Scientist: The target is a DnaJ domain-containing protein from Desulfobacteraceae: MLKSYLVLGLSLDATDQEIRKKYLQLVKAYSPEKTPETFKEITTAYESIKDQRSRAETELFSALKNMETSETLKSLAAYIKVKRRNPGLQELLNAIN

The starting antibody Fv, numbered sequentially along each chain, is: VH: QVQLQESGPGLVKPSETLSLTCTVSGFFVSSGNWHWVRQAPGKGLEWLGVIDGGGSTSYNTPFTSRLTISVDTSKNQFSLKLSSVTAADTAVYYCARDFGTDFDHWGQGTLVTVSS VL: EIVLTQSPDFQSVTPKEKVTITCRASQSVTMLLHWYQQKPDQSPKLLIKHAKTLLSGIPSRFSGSGSGTDFTLTINSLEAEDAATYYCQQVIDEPVTFGQGTKLEIK

The two are predicted to dock like this:
């Protein structure tokens, strides 16, 4: 999980748009014709992040759908999403270096 | 399971605004990228535009002056408005999810006919 | 804008035969090319993503190949249910674009 974010140069709190944008940027720079191994590594990391995030969002949606709707539930969902934010990948890379 | 369903009027008069809503279930519309694609009868697929959960949009060039895509996270929906329609805008309209680079979930499509 | 040109536009095919559909991009899309199947009155169905990755539940008779500008969708032993229109799609640049489609019919 952390390894995939490191491969892409992403912070752990990157949005879906930031993750997708970074992936597209990287595959243009490391094309399969010129750098097939790097392209595969980048794509594998992206697919791993995408699959994990899709699974987590689906689980959260199901949990919240099964509860009685309230302002508290909506606030809790927003809080949980913000609270899961961790140091960005760049912050982790800086700490390593 | 993620599902998308288009809704809206099937008949729109020329010069008026075509308005459609895509209702998303099984996934938060605040995550992912949400696309509109249309298909004129007997023709191919035409990408109209995309919106993310934060409301950032991108539109296909021919539609930039007429097209508005919006998101309503409280209803888990995103919407399309196409102004000043003509018969050329008659098509089946699809909504689709992009969670990554692939459009992995599509609505069933809704036919919109522009006719007086 | 990246133009995708499919060949052929139409093909009438005998069951059990091999079918090849090509897609050529006006500039490199790397491997960010997807293949869709669309049957009449249905939404498009994603068959292959990233040029060659077969989606879960898609029969193994479907395969994809290529990178850069030249891509191929292959149906190794055509079944009657494969009669449909097939589209390639690139997603590397906006606007997202589709090929014009290839209609397959059963003889």
């Amino acid at each position: 999980m952390l390894k995939s974010y490191l491969v892409l140069g992403l912070s752990l709190d990157a949005t879906d748009q930031e993750i997708r944008k970074k992936y597209l940027q990287l595959v243009k720079a490391y094309s399969p014709e010129k750098t097939p191994e790097t392209f595969k590594e980048i794509t594998t990391a992206y697919e791993s992040i995408k699959d994990q995030r899709s699974r987590a969002e689906t689980e959260l949606f199901s949990a919240l759908k099964n509860m009685e709707t309230s302002e508290t539930l909506k606030s809790l969902a927003a809080y949980i999403k913000v609270k899961r934010r961790n140091p960005g990948l760049q912050e982790l890379l800086n700490a390593i270096n | 399971q993620v599902q998308l369903q288009e809704s809206g009027p099937g008949l729109v008069k020329p010069s008026e605004t075509l308005s459609l809503t895509c209702t998303v279930s099984g996934f938060f519309v605040s995550s992912g990228n949400w696309h509109w694609v249309r298909q004129a009868p007997g023709k191919g697929l035409e990408w109209l535009g995309v919106i993310d959960g934060g409301g950032s949009t991108s539109y296909n060039t021919p539609f930039t002056s007429r097209l508005t895509i919006s998101v309503d996270t409280s209803k888990n929906q995103f919407s399309l408005k196409l102004s000043s329609v003509t018969a050329a805008d008659t098509a089946v309209y699809y909504c689709a999810r992009d969670f990554g680079t692939d459009f992995d979930h599509w609505g069933q499509g809704t036919l919109v006919t522009v006719s007086s | 804008e990246i133009v995708l040109t499919q060949s052929p536009d139409f093909q009438s095919v005998t069951p059990k035969e091999k079918v090849t559909i090509t897609c050529r991009a006006s500039q490199s899309v790397t491997m960010l090319l997807h293949w869709y199947q669309q049957k009449p009155d249905q939404s498009p169905k994603l068959l292959i993503k990233h040029a060659k990755t077969l989606l879960s539940g898609i029969p193994s008779r479907f395969s994809g190949s290529g990178s850069g500008t030249d891509f191929t969708l292959t149906i190794n032993s055509l079944e009657a249910e494969d009669a449909a229109t097939y589209y390639c799609q690139q997603v590397i640049d906006e606007p997202v674009t589709f090929g014009q489609g290839t209609k397959l019919e059963i003889k």

Colleague: Every structure and outcome here comes from comparing computed predictions, not from measurement.

Scientist: Is binding lower or higher after heavy Asn33Glu and light His50Arg?

Colleague: Far lower, by prediction. Heavy Asn33 grazes target Arg20 and light His50 rests against target Glu47, so the new charges look complementary. But the variant has no reliable pose to explain the loss, and the start remains the parent sequence.

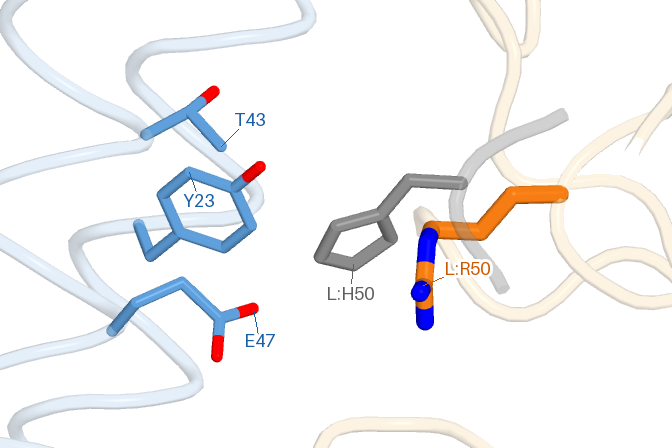
Light His50Arg near target Tyr23, Thr43 and Glu47, with the old side chain gray, the new orange and target residues blue. In every panel, a dashed line is a polar contact in that particular model; the description keeps to bonds found in a majority of the models.

Scientist: Is the version with heavy Phe27Asn and Gly32Arg a better binder than the parent sequence?

Colleague: No, they're predicted to be on par. Heavy Arg32 trades a backbone hydrogen bond to target Asp16 for salt bridges with Asp16 and Glu57, while heavy Asn27 loses the ring's packing against target Ser54 and Glu57. These effects may cancel, and neither swap is kept.

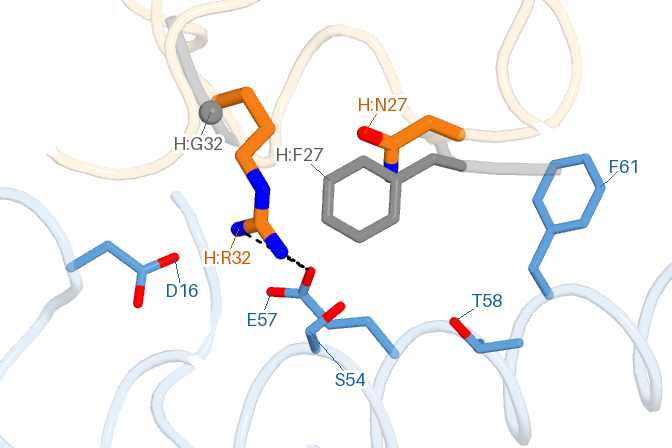
Heavy Phe27Asn and Gly32Arg near target Asp16, Ser54 and Glu57.

Scientist: Classify light Ser28Tyr with Thr30Met: affinity-enhancing, affinity-reducing or neutral?

Colleague: Strongly affinity-reducing in the model. Light Ser28 skims target Glu33, and light Thr30 sits against target Pro32. Larger side chains might crowd this target loop, but the variant cannot be placed confidently.

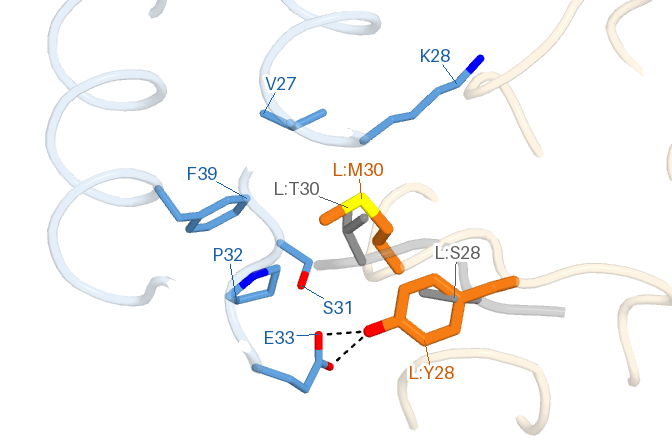
Light Ser28Tyr and Thr30Met near target Pro32, Glu33 and Phe39.

Scientist: Do heavy Asp98Gln and light Asp93Gln tend to improve or spoil binding?

Colleague: They're predicted to spoil it badly. The aspartates form salt bridges with target Arg20 and Lys28, respectively. No dependable pose emerges with neutral glutamines, so lost charge pairing is only a plausible cause.

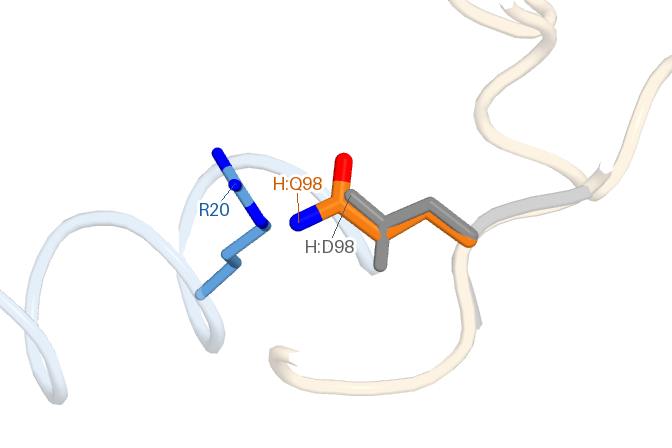
Heavy Asp98Gln, overlaid on the earlier pose, beside target Arg20.

Scientist: If we make heavy Phe28Tyr, do we lose affinity?

Colleague: No, predicted affinity holds. Phenylalanine lies against target Leu60, Phe61 and Leu64, and tyrosine retains the latter two. This hydrophobic patch seems to accept either ring, and the parent sequence keeps phenylalanine.

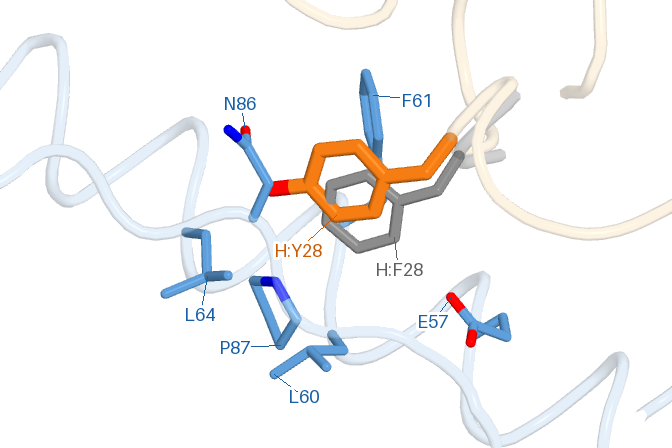
Heavy Phe28Tyr near target Leu60, Phe61 and Leu64.

Scientist: Is binding lower or higher after heavy Gly53Ser and light Lys52Asp?

Colleague: Higher, by prediction, and both join the parent sequence. Heavy Ser53 in CDR-H2 hydrogen-bonds to target Gln17, where glycine has no stable contact. Light position 52 makes no lasting contact either way. The new bond may explain the gain, but this round doesn't separate the swaps.

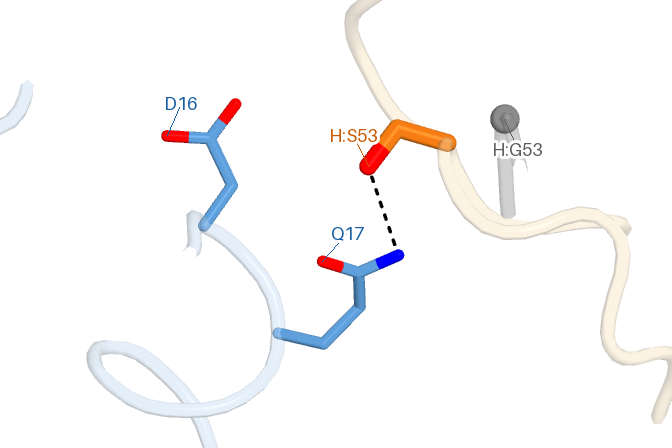
Heavy Gly53Ser near target Asp16 and Gln17.

Scientist: Does heavy Phe99Tyr make a better binder than this parent sequence?

Colleague: No, a far poorer one in the model. This CDR-H3 ring gives up target Arg53 and Ser54, keeps Lys50 and hydrogen-bonds to Asp51. CDR-H1 also loses packing against target Glu57 and Leu64, suggesting that accommodating the hydroxyl disturbs the neighboring loop.

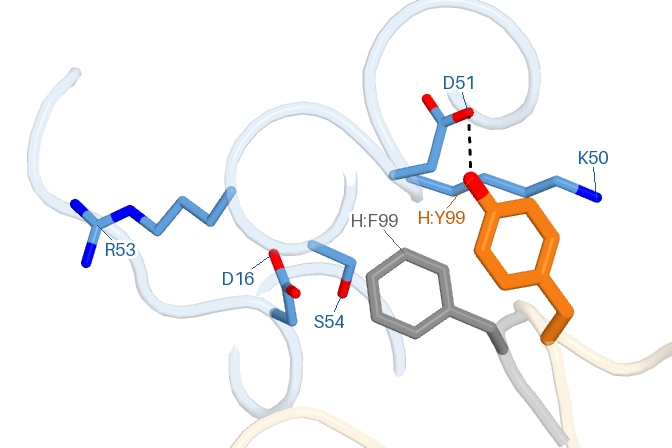
Heavy Phe99Tyr near target Lys50, Asp51, Arg53 and Ser54.

Scientist: How would you classify heavy Asp102Tyr?

Colleague: Affinity-enhancing, by prediction, so it's carried forward. The aspartate pairs with target Lys50 but sits near the negative Glu47. Tyrosine hydrogen-bonds to both and leans on Glu47, probably relieving repulsion while adding contact surface.

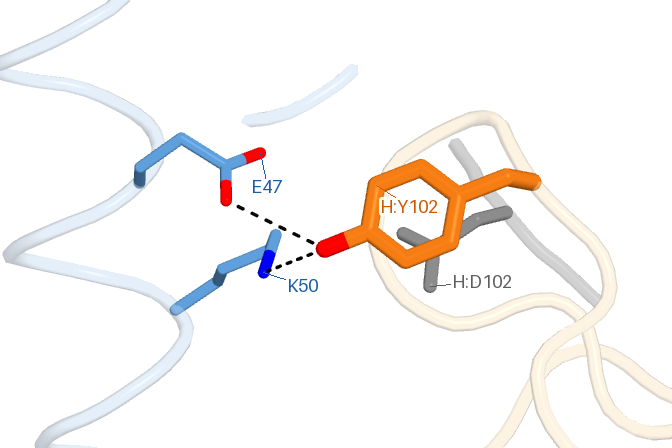
Heavy Asp102Tyr near target Glu47 and Lys50.

Scientist: Do light Ser28Pro and Ile92Val improve or spoil binding?

Colleague: They're expected to spoil it severely. Light Pro28 loses a faint contact with target Glu33, and the shorter light Val92 only brushes target Lys28, where isoleucine packs. Heavy Phe27 and Phe28 also lose contacts. Neither swap can be blamed individually.

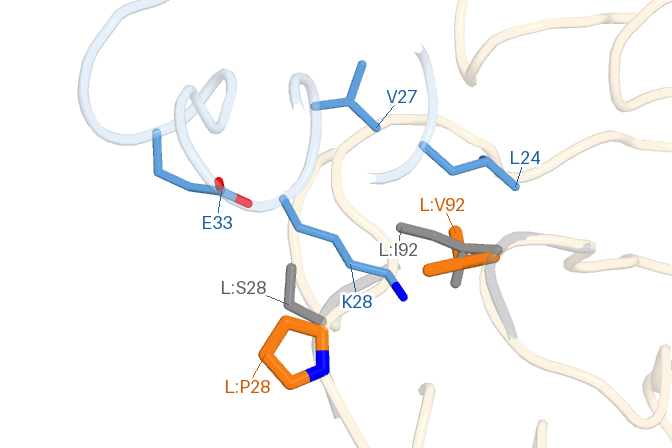
Light Ser28Pro and Ile92Val near target Leu24, Lys28 and Glu33.

Scientist: If we make heavy Phe27Leu and light Leu32Ile, do we lose affinity?

Colleague: Yes, predicted affinity falls. Heavy Leu27 keeps target Glu57 but loses Ser54. Light Ile32 keeps target Tyr23 but exchanges Phe39 for Val27. Both positions stay hydrophobic, so shape probably matters at one or both.

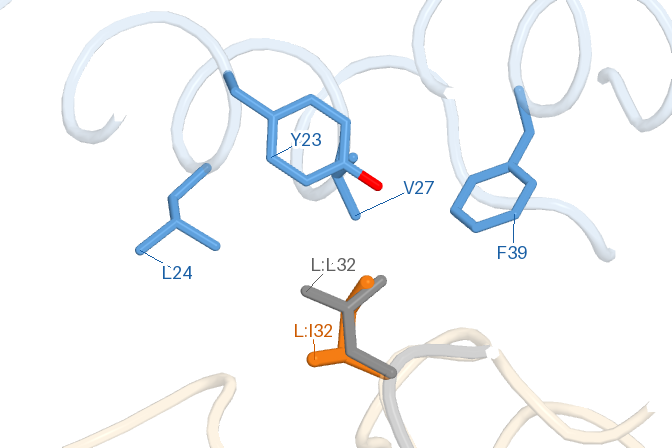
Light Leu32Ile near target Tyr23, Val27 and Phe39.

Scientist: With heavy Tyr102 now present, is binding lower or higher after heavy Phe99Tyr?

Colleague: Lower again in the model. The ring moves from target Ser54 toward Asp51 and gains a backbone hydrogen bond to Lys50, while heavy Phe27 and Phe28 shed packing. In both backgrounds, tyrosine appears to unsettle CDR-H1.

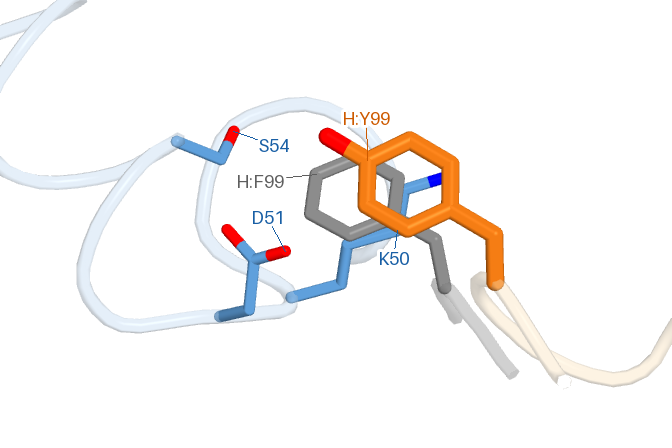
Heavy Phe99Tyr near target Lys50, Asp51 and Ser54.

Scientist: Is the version with heavy Ser53Asn and Thr101Ser a better binder?

Colleague: No, it's predicted to be poorer. Heavy Asn53 hydrogen-bonds to target Asp16 as well as Gln17. However, heavy Ser101, lacking threonine's methyl, loses packing against target Tyr23, and heavy Tyr102 loses its bond to target Lys50.

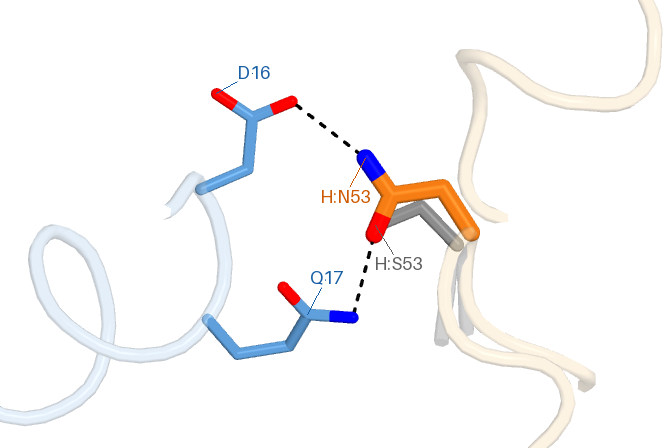
Heavy Ser53Asn near target Asp16 and Gln17.

Scientist: Classify heavy Ser31Asp with light Asp93Gln.

Colleague: Affinity-reducing, as modelled. Heavy Asp31 loses serine's hydrogen bond and packing with target Glu57, perhaps through charge repulsion. Light Gln93 reduces the salt bridge with target Lys28 to a glancing contact. Either could contribute.

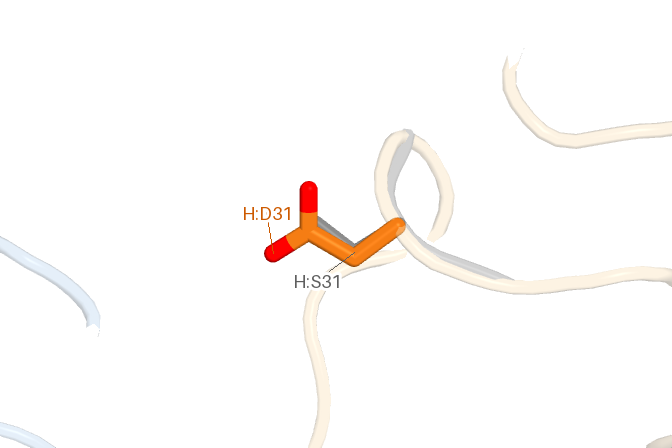
Heavy Ser31Asp, with the old binder overlaid on the new pose and no target residue close enough to draw.

Scientist: Does heavy Ser53Asn alone improve or spoil binding?

Colleague: It's predicted to spoil it badly. It again adds a bond to target Asp16, but heavy Phe27 and Phe28 lose packing against target Glu57, Leu60 and Phe61. The longer side chain may shift the binder. Since the earlier pair fares less badly, heavy Thr101Ser may soften the damage.

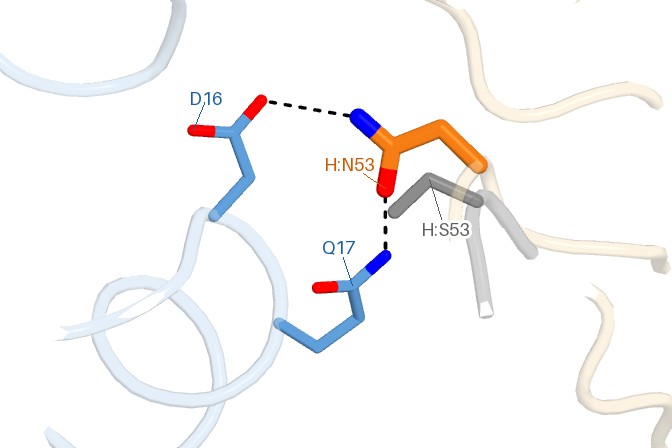
Heavy Ser53Asn beside target Asp16 and Gln17.

Scientist: If we make heavy Ser53Leu, do we lose affinity?

Colleague: Yes, predicted affinity falls sharply. Leucine rests against target Asp16 and cannot make serine's hydrogen bond to Gln17, although heavy Asp52 picks one up. The position seems to suit something both small and polar.

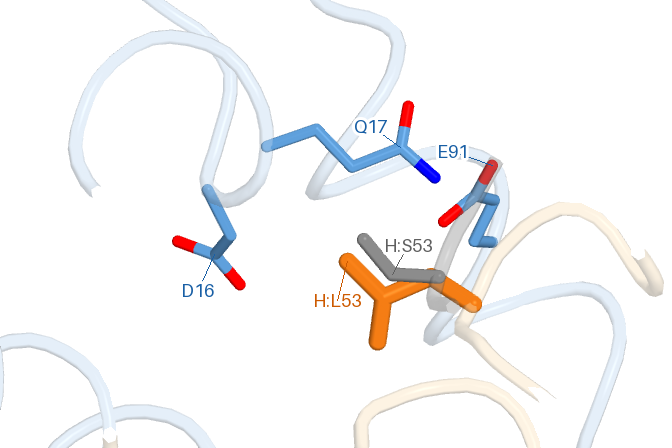
Heavy Ser53Leu near target Asp16, Gln17 and Glu91.

Scientist: Is binding lower or higher after heavy Thr101Asp and light Val91Tyr?

Colleague: Higher, by prediction, and both are kept. Heavy Asp101 trades packing against target Tyr23 for a salt bridge with Lys50, despite the nearby Glu47. Light Tyr91 lies against target Arg20, which valine only grazes, and makes a backbone hydrogen bond to it. Together these apparently outweigh losing heavy Asp98's bridge to target Arg20 and heavy Tyr102's bond to target Lys50.

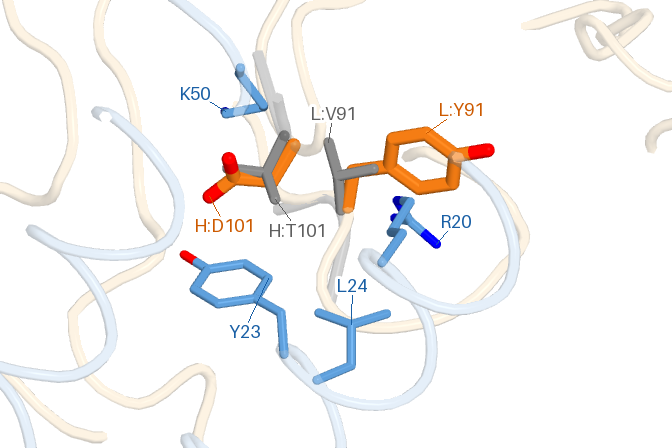
Heavy Thr101Asp and light Val91Tyr near target Arg20, Tyr23 and Lys50.

Scientist: Do heavy Gly26Ile and Phe99Ile make a better binder than that parent sequence?

Colleague: No, a far poorer one in the model. Heavy Ile99 keeps target Lys50 but loses Asp51 and Ser54, while heavy position 26 touches the target only faintly either way. Heavy Phe27 and Phe28 lose packing too. The missing ring or the loss of glycine's flexibility could be responsible.

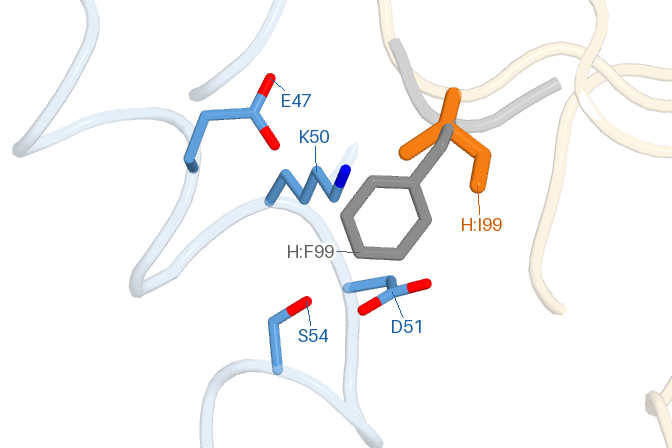
Heavy Phe99Ile near target Lys50, Asp51 and Ser54.

Scientist: Which design ranks best overall?

Colleague: The one carrying heavy Gly53Ser, Thr101Asp and Asp102Tyr with light Lys52Asp and Val91Tyr. It has a confidently modelled interface and is predicted to bind far better than the start: VH: QVQLQESGPGLVKPSETLSLTCTVSGFFVSSGNWHWVRQAPGKGLEWLGVIDSGGSTSYNTPFTSRLTISVDTSKNQFSLKLSSVTAADTAVYYCARDFGDYFDHWGQGTLVTVSS VL: EIVLTQSPDFQSVTPKEKVTITCRASQSVTMLLHWYQQKPDQSPKLLIKHADTLLSGIPSRFSGSGSGTDFTLTINSLEAEDAATYYCQQYIDEPVTFGQGTKLEIK

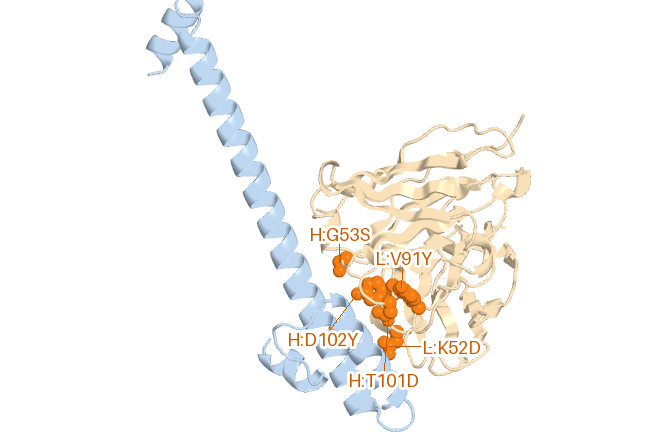
The final complex, with the target pale blue, the binder pale orange and side chains differing from the start as orange spheres.

Scientist: What does this target want from a binder?

Colleague: The predictions favor aromatic packing along its helices: heavy Phe27 against target Ser54 and Glu57, either ring at heavy 28 against the patch around target Phe61, and heavy Phe99 against target Lys50 and Ser54. They also favor heavy Tyr102 beside target Glu47, and small hydrogen-bonding serines at heavy 31 and 53, facing target Glu57 and Gln17.

Heavy Asp101 and light Tyr91 are favored as a pair, engaging target Lys50 and Arg20. The best design also keeps light Thr30, Met31 and Leu32 against target Pro32, Phe39 and Tyr23, and light Ile92 and Asp93 at target Lys28, though none is tested alone.

The clearest things to avoid are tyrosine at heavy 99 and asparagine or leucine at heavy 53. In these predictions, an extra hydrogen bond is a poor trade when the CDR-H1 rings both lose packing.